The starting design is a 93-residue helical miniprotein that sits against its target with two helices and a loop. The target is a helix-turn-helix transcriptional regulator from Gammaproteobacteria, a member of a family best known for binding DNA. No laboratory measurements inform what follows: the structures and every effect on binding are computational predictions.

Target sequence: MRPECLTPFSEHWCVPTGDEVREIIRRTGLTGGQVAKKVGLTGNGASRTVRRWISGETDISYAIWGILCDIAGIQAIWREREGD
Starting design: SPHLSADEAIRILRREFPRRLRAFARAIKKYAGVSEDEAIEQIRQVMERHLAEQPRIPNDQEVLDIAYDAAEEVLHERAGLGYADALDIPAHQ

Folding the sequences together gives this model.
Amino acid sequence: MRPECLTPFSEHWCVPTGDEVREIIRRTGLTGGQVAKKVGLTGNGASRTVRRWISGETDISYAIWGILCDIAGIQAIWREREGD
Amino acid sequence: SPHLSADEAIRILRREFPRRLRAFARAIKKYAGVSEDEAIEQIRQVMERHLAEQPRIPNDQEVLDIAYDAAEEVLHERAGLGYADALDIPAHQ
Repeated sequence: MRPECLTPFSEHWCVPTGDEVREIIRRTGLTGGQVAKKVGLTGNGASRTVRRWISGETDISYAIWGILCDIAGIQAIWREREGD
Repeated sequence: SPHLSADEAIRILRREFPRRLRAFARAIKKYAGVSEDEAIEQIRQVMERHLAEQPRIPNDQEVLDIAYDAAEEVLHERAGLGYADALDIPAHQ
């Protein structure tokens, strides 16, 4: 998992690859249908949208990626680090 | 009523998406230890619930989407699996 995907949103944030999305989803232990529900997707094609992120056919949004990371136990990626 | 029955949905899957349906059945056989025929029957039973909730008759792609979700539910219920790569069929089919 590249650290550039796990940063606060900026021009330096890198869209995760399909394989990186797949890895995060595996860490959640959820089905694709459950992932879709957790991120607010509805209807028959909701889990197919999740599969499109995993295949790399479509890019996942920062907001949805942040939710998935949080569910997977990677702390809120949108939070700035506290100062030294 | 304008419902697609689960039996009709399975017929659509056998005709239009035979490789996808077989892949789902094989995944369930592998992880839940049932025959491919029983796996298809379990998919049909889960699909019946989803098809009863449809506001209109689903098209073929929607039937496949419902079947995929049904196969995930069977794997989750019987084997405790989350996302299953075995259901992730390459786009080049």

The binder's helix 4 carries much of the contact. Its D65 forms salt bridges with target R48 and R51, D69 hydrogen-bonds to S47, and the side chain of E72 hydrogen-bonds to the backbone of G32 and G33. Nearby, Q61 lies on R48, Y68 covers R51, and E62 and I66 rest on N44, which also takes a hydrogen bond from Q54 in the loop before the helix. On helix 5, D85 pairs with R22 and R26, while Y83 lies against I25 and I54. The target face is thus rich in arginine, with a few greasy patches between.

What happens if helix 4 takes E72N while the loop before helix 5 takes L81Q/G82Y? A large predicted loss follows, and the starting design stays the current lead. E72 had rested on T31 and bonded to the G32 and G33 backbone; the edited binder no longer settles into a clear placement. Asparagine is shorter and uncharged, so it probably replaces glutamate poorly, but the three edits cannot be separated.

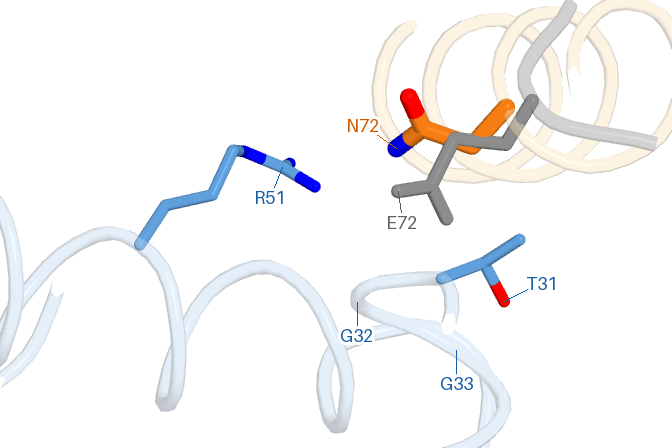
E72N laid onto the earlier design's pose, near target T31, G32, G33 and R51, with the old side chain gray, the new one orange and the target's residues blue. These views use one predicted model apiece and draw its polar contacts as dashes; a bond that most other predictions lack is treated as absent in the text.

Does the interface tolerate Q54T/Y68K, one edit in the loop and one on helix 4? Predicted binding is far weaker, so neither edit is kept. Q54 had bonded to N44 and Y68 had covered R51, and now no dependable pose emerges. Lysine would bring a positive charge towards the positive R51, a likely part of the trouble, though Q54T may share the blame.

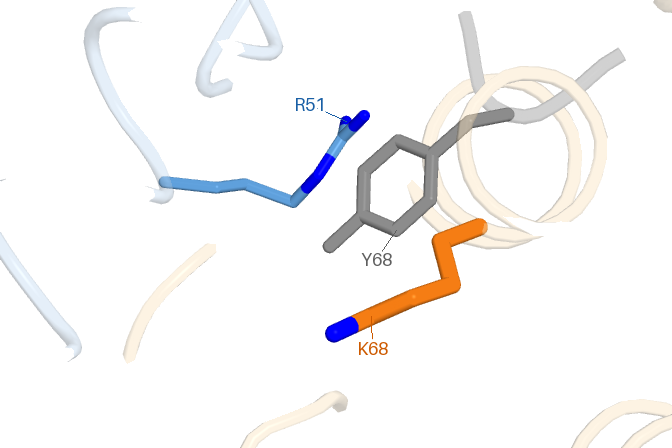
Y68K beside target R51.

Can residues away from the contact surface matter, as in F24L/D88G on helices 2 and 5? This round comes out behind in the prediction, and the lead is unchanged. Neither position holds the target before or after. Elsewhere, E72 loses its bond to the G33 backbone and Y83 its backbone-to-backbone bond with L30, while D85 gains contact with R26. The contacts do not show which edit causes this.

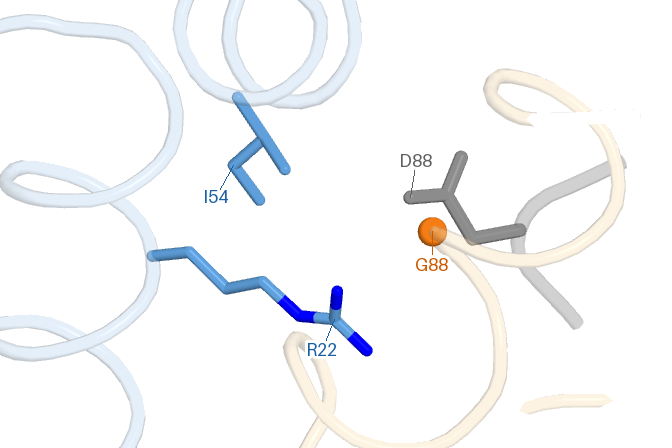
D88G with target R22 and I54.

How does the complex respond to D69F/E72K/D85R, which replaces three acids? It is predicted to bind much worse, and the lead stands. D69 had bonded to S47, E72 to the backbone of G32 and G33, and D85 had paired with R22 and R26. No reliable pose remains. Arginine at 85 would face arginines, so charge repulsion is a reasonable inference, though not one that isolates a single edit.

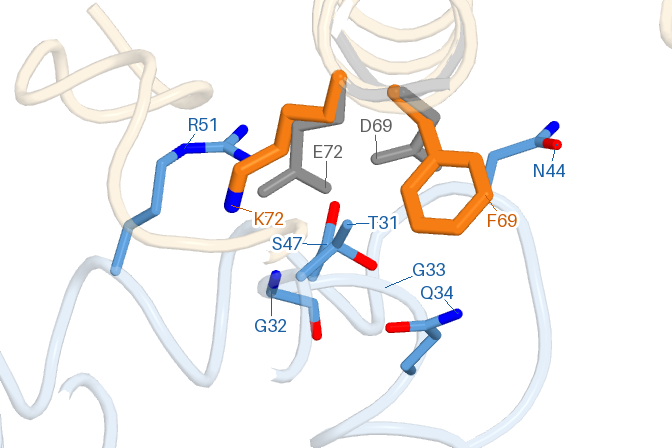
E72K and D69F laid onto the earlier design's pose, among target T31, G32, G33, Q34, N44, S47 and R51.

What do P2H/P90V do, near the start of the chain and on helix 5? A predicted gain, and both edits carry forward into a new lead. H2 finds no target contact, while V90 just grazes R51. The whole pose shifts: D69 adds a salt bridge with R51, Y83 reaches L30 and L87 reaches I25, at the cost of contacts from E72 and H76 to T31 and the E72 bond to G33. The better charge pairing at R51 may help, but the edits were not tested apart.

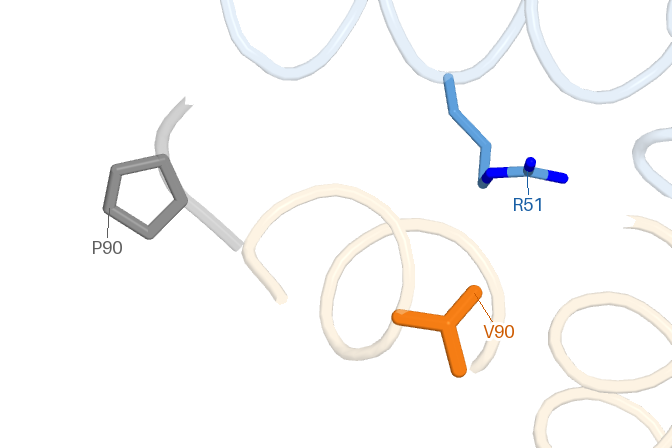
P90V near target R51, with the old binder laid onto the new pose.

Could the loop before helix 4 work better with Q54R/R56H? The pair is expected to reduce affinity, and the lead keeps Q54 and R56. R54 still hydrogen-bonds to N44, and H56, like R56, touches nothing on the target. E62 gains a bond to N44, but D65 and I66 lose their contact with it. Perhaps the larger R54 crowds its neighbors around N44.

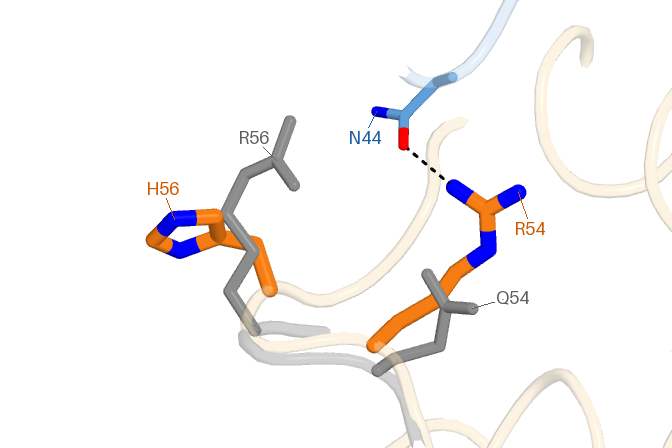
Q54R and R56H near target N44.

Where do G82P/Y83H/D88A, at and around the start of helix 5, leave the design? They come out ahead in the prediction, and all three join the current lead. P82 brushes R26, and H83, still aromatic, keeps Y83's contacts with L30 and T31. A88 remains against R22 but gives up D88's salt bridge there. It also removes a negative charge close to the target's D19, which may offset that loss. E72 regains T31; L87 trades I25 for R51.

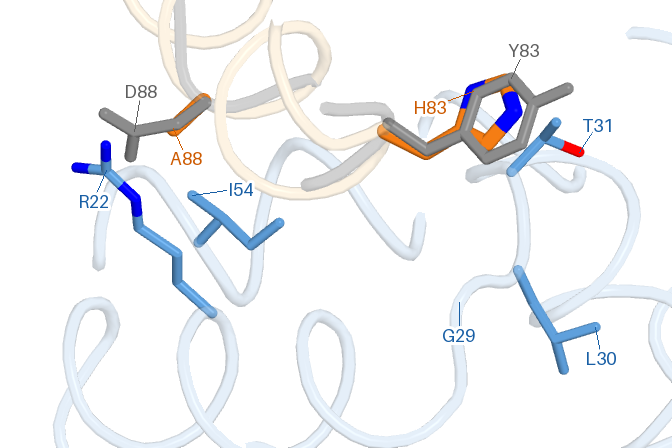
Y83H and D88A among target R22, G29, L30, T31 and I54.

Is there room for E72Y/D85A/L87M across helices 4 and 5? A large predicted loss is the answer, and the lead is untouched. E72 had held T31 and the G32 backbone, D85 had paired with R22, and L87 had filled a space by G32, R51 and I54. The model now finds no firm placement. Losing two negative charges opposite an arginine-rich face is a plausible cause, with L87M's share unknown.

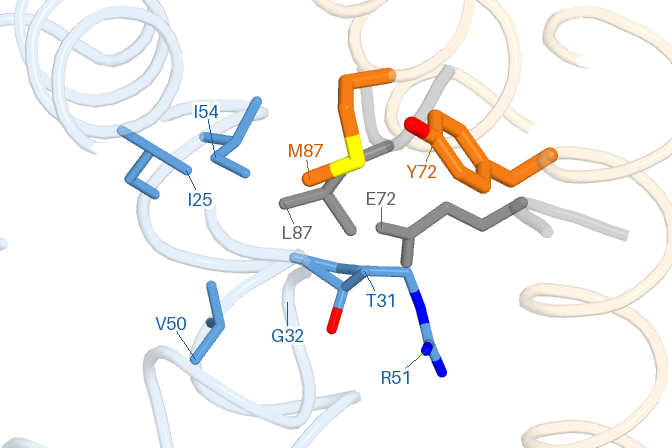
L87M and E72Y among target I25, T31, G32, V50, R51 and I54.

What follows from Q61T/Y68W/A84Y, with one smaller and two larger side chains? Predicted binding is much weaker, and none of them is retained. Q61 had lain on R48, Y68 on R51, and the small A84 close to I25 and R26. The pose becomes uncertain. A tyrosine where alanine sat so near the target probably clashes, though the other two edits may contribute.

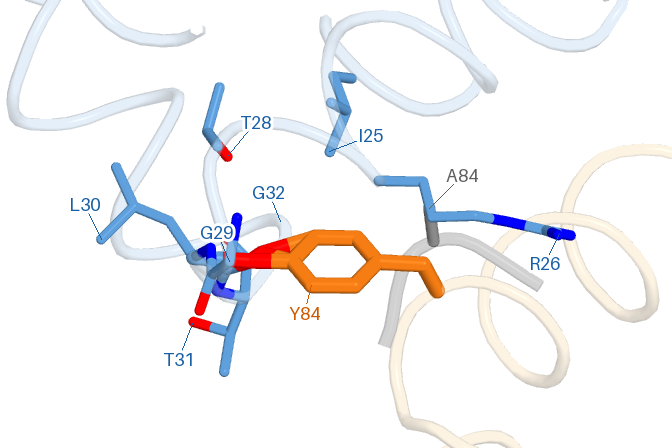
A84Y among target I25, R26, T28, G29, L30, T31 and G32.

Do F24L/Q93L, on helix 2 and at the chain's end, register at all? Yes: this round is predicted to bind better, and both edits enter the lead. Neither residue touches the target in either version. The one change in contact is L87 regaining I25, which suits two greasy side chains, but how such distant edits would bring it about is not evident.

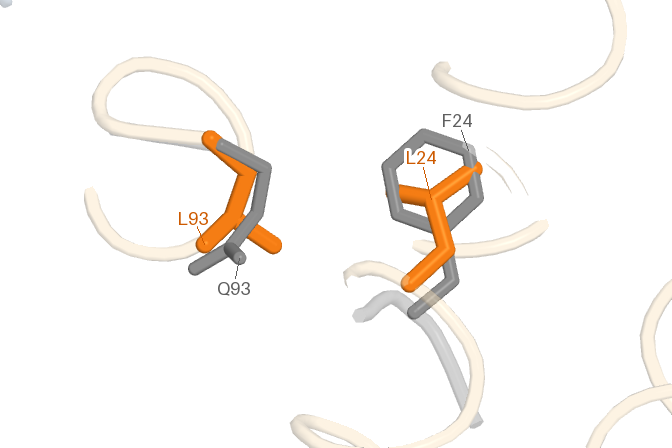
F24L and Q93L, with no target residue close enough to be drawn.

How do I66L on helix 4 and A91P on helix 5 fare together? They come out behind in the prediction, and the lead remains. L66 keeps its hold on N44, whereas P91 only skims R51 and S55 where A91 had sat firmly on R51 and I54. D65 also loses its salt bridge with R51 and its contact with R48. Weaker charge pairing probably matters, though which edit disturbs it is unclear.

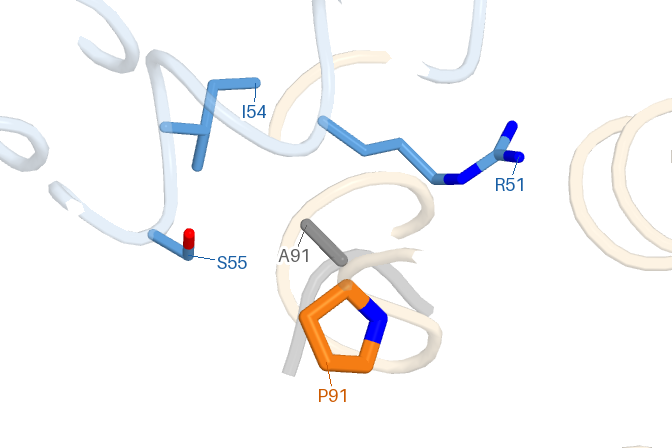
A91P beside target R51, I54 and S55.

Are D65E/D69N, both modest changes in size, interchangeable with the originals? The prediction says no, by a large margin, and both aspartates stay. E65 keeps its salt bridge with R51 but loses the one with R48. N69 still bonds to S47, yet, being neutral, cannot pair with R51. The likely reason is poorer charge matching to the two arginines.

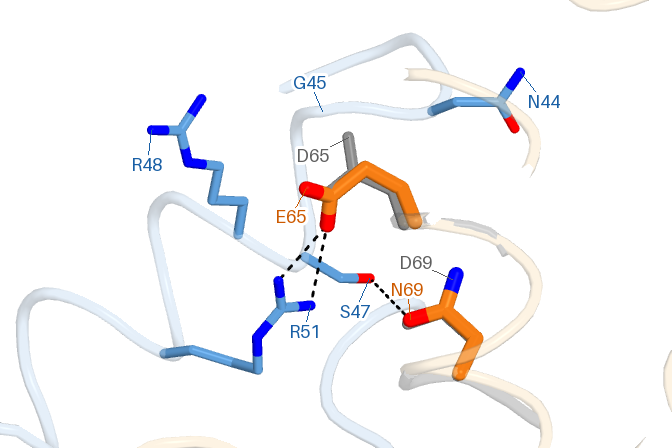
D65E and D69N among target N44, G45, S47, R48 and R51.

What if helix 5 becomes more polar through A84E/L87S? The edit is expected to reduce affinity greatly, so the lead holds. A84 had rested on I25 and R26, and L87 on I25, G32, R51 and I54; afterwards no trustworthy pose is found. Serine is too small and polar to replace leucine's greasy contact, a probable cause, while A84E may add its own cost.

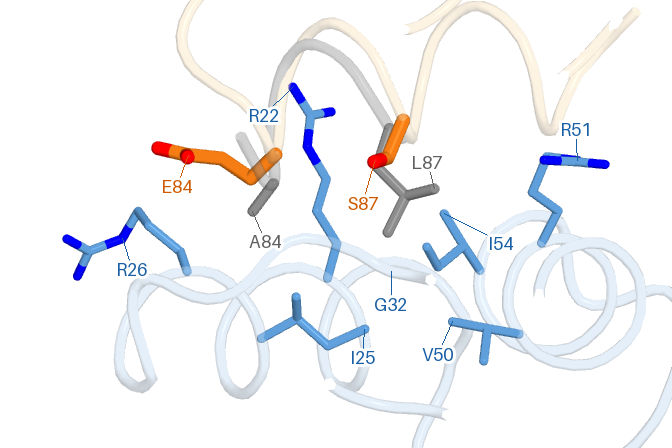
L87S and A84E among target R22, I25, R26, G32, V50, R51 and I54.

And what of larger side chains at I66Y/A88R? Predicted binding is weaker, and neither edit is adopted. Y66 loses I66's contact with N44. R88 reaches R22 and I54, but L87 lets go of R51. Placing one arginine near another, R88 by R22, likely brings repulsion, though I66Y could account for some of the loss.

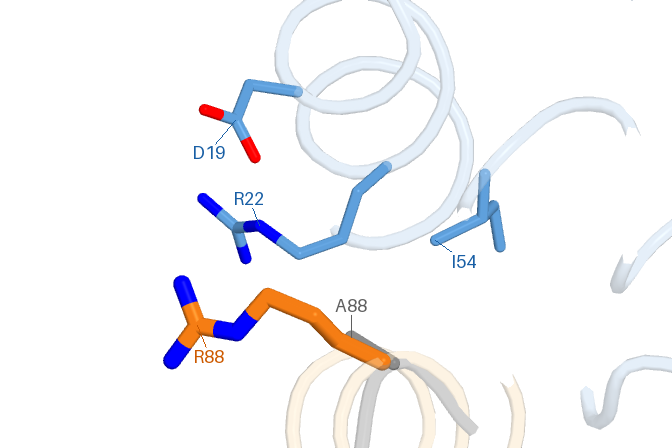
A88R near target D19, R22 and I54.

Does more bulk along helix 5 help, with P82A/V90I/A91L? The result is a large predicted loss, and the lead is unaltered. This happens even though I90 rests more firmly on R51, L91 adds S55, and A82 touches R26 as lightly as P82 did. D65 meanwhile loses R48 and its salt bridge with R51, and Q61 also leaves R48. The added bulk may push helix 4 out of register.

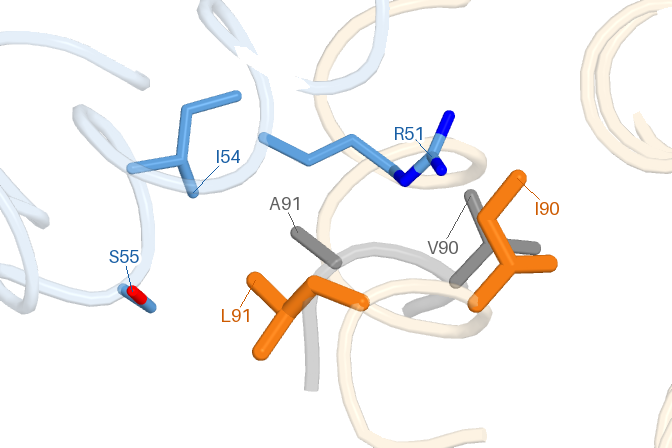
A91L and V90I beside target R51, I54 and S55.

What do A39G on helix 3 and A88D, which restores the original aspartate, change? Almost nothing: the prediction is about level, and the lead stays as it was. G39 has no target contact, like A39. D88 regains a salt bridge with R22 and touches I54, but again sits near D19. The attraction and repulsion may roughly cancel.

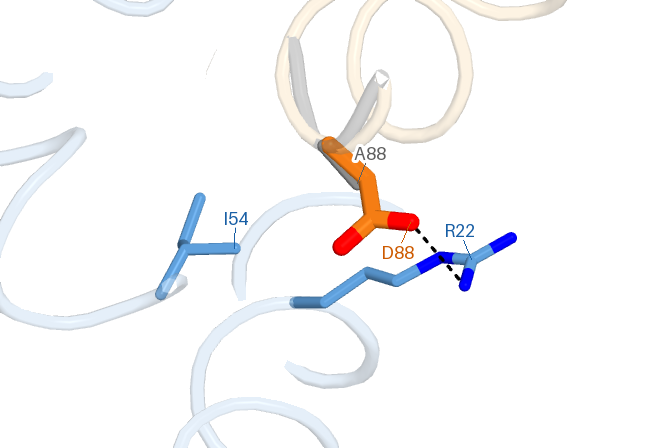
A88D beside target R22 and I54.

Can E62Q/E72D/V90P keep the interface together? They are predicted to bind far worse, and the lead is retained. Q62 holds N44 as E62 did, but D72 only skims G32, losing its bond there and its contact with T31. P90 misses R51, and L87 and A91 lose greasy contacts. Aspartate's shorter reach plausibly explains the loss at 72, though not necessarily the whole result.

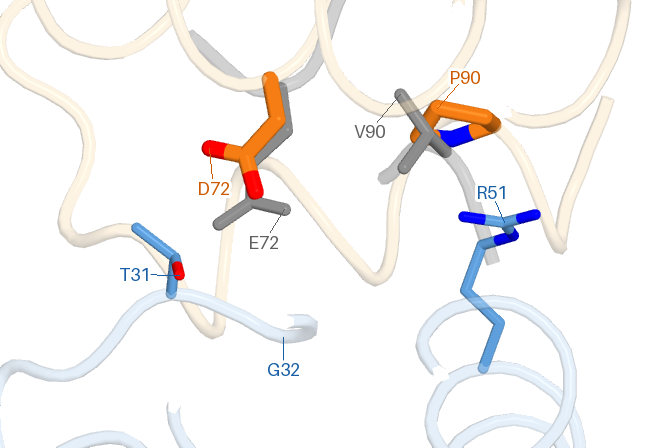
E72D and V90P near target T31, G32 and R51.

The overall best is therefore the lead carrying P2H/F24L/G82P/Y83H/D88A/P90V/Q93L, with a large predicted gain over the starting design.

Final design: SHHLSADEAIRILRREFPRRLRALARAIKKYAGVSEDEAIEQIRQVMERHLAEQPRIPNDQEVLDIAYDAAEEVLHERAGLPHADALAIVAHL

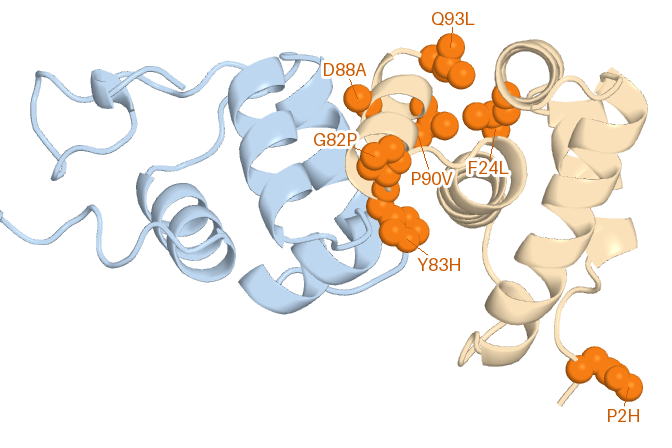
The whole final complex, with the target pale blue, the binder pale orange and the side chains that differ from the start shown as orange spheres.

What does this target want from a binder? The predictions favor negative charge opposite its arginines: D65 for R48 and R51, D69 for R51 and S47, and D85 for R22. They favor glutamate at 72, where asparagine, lysine, tyrosine and aspartate all appear in rounds with large losses. Y68 suits R51 better than lysine or tryptophan seem to, and Q54, E62 and I66 together cover N44. On helix 5, L87 supplies the greasy contact with I25 and I54, while small alanines at 84 and 91 fit close to the target. Position 88 accepts alanine or aspartate about equally, but arginine there looks unfavorable. What to avoid is added positive charge facing the arginines, bulk at 84 or 91, and proline at 90 or 91. Most of these edits were tried in company, so each lesson is a tendency rather than a proven rule, and the gains from edits far from the target remain largely unexplained.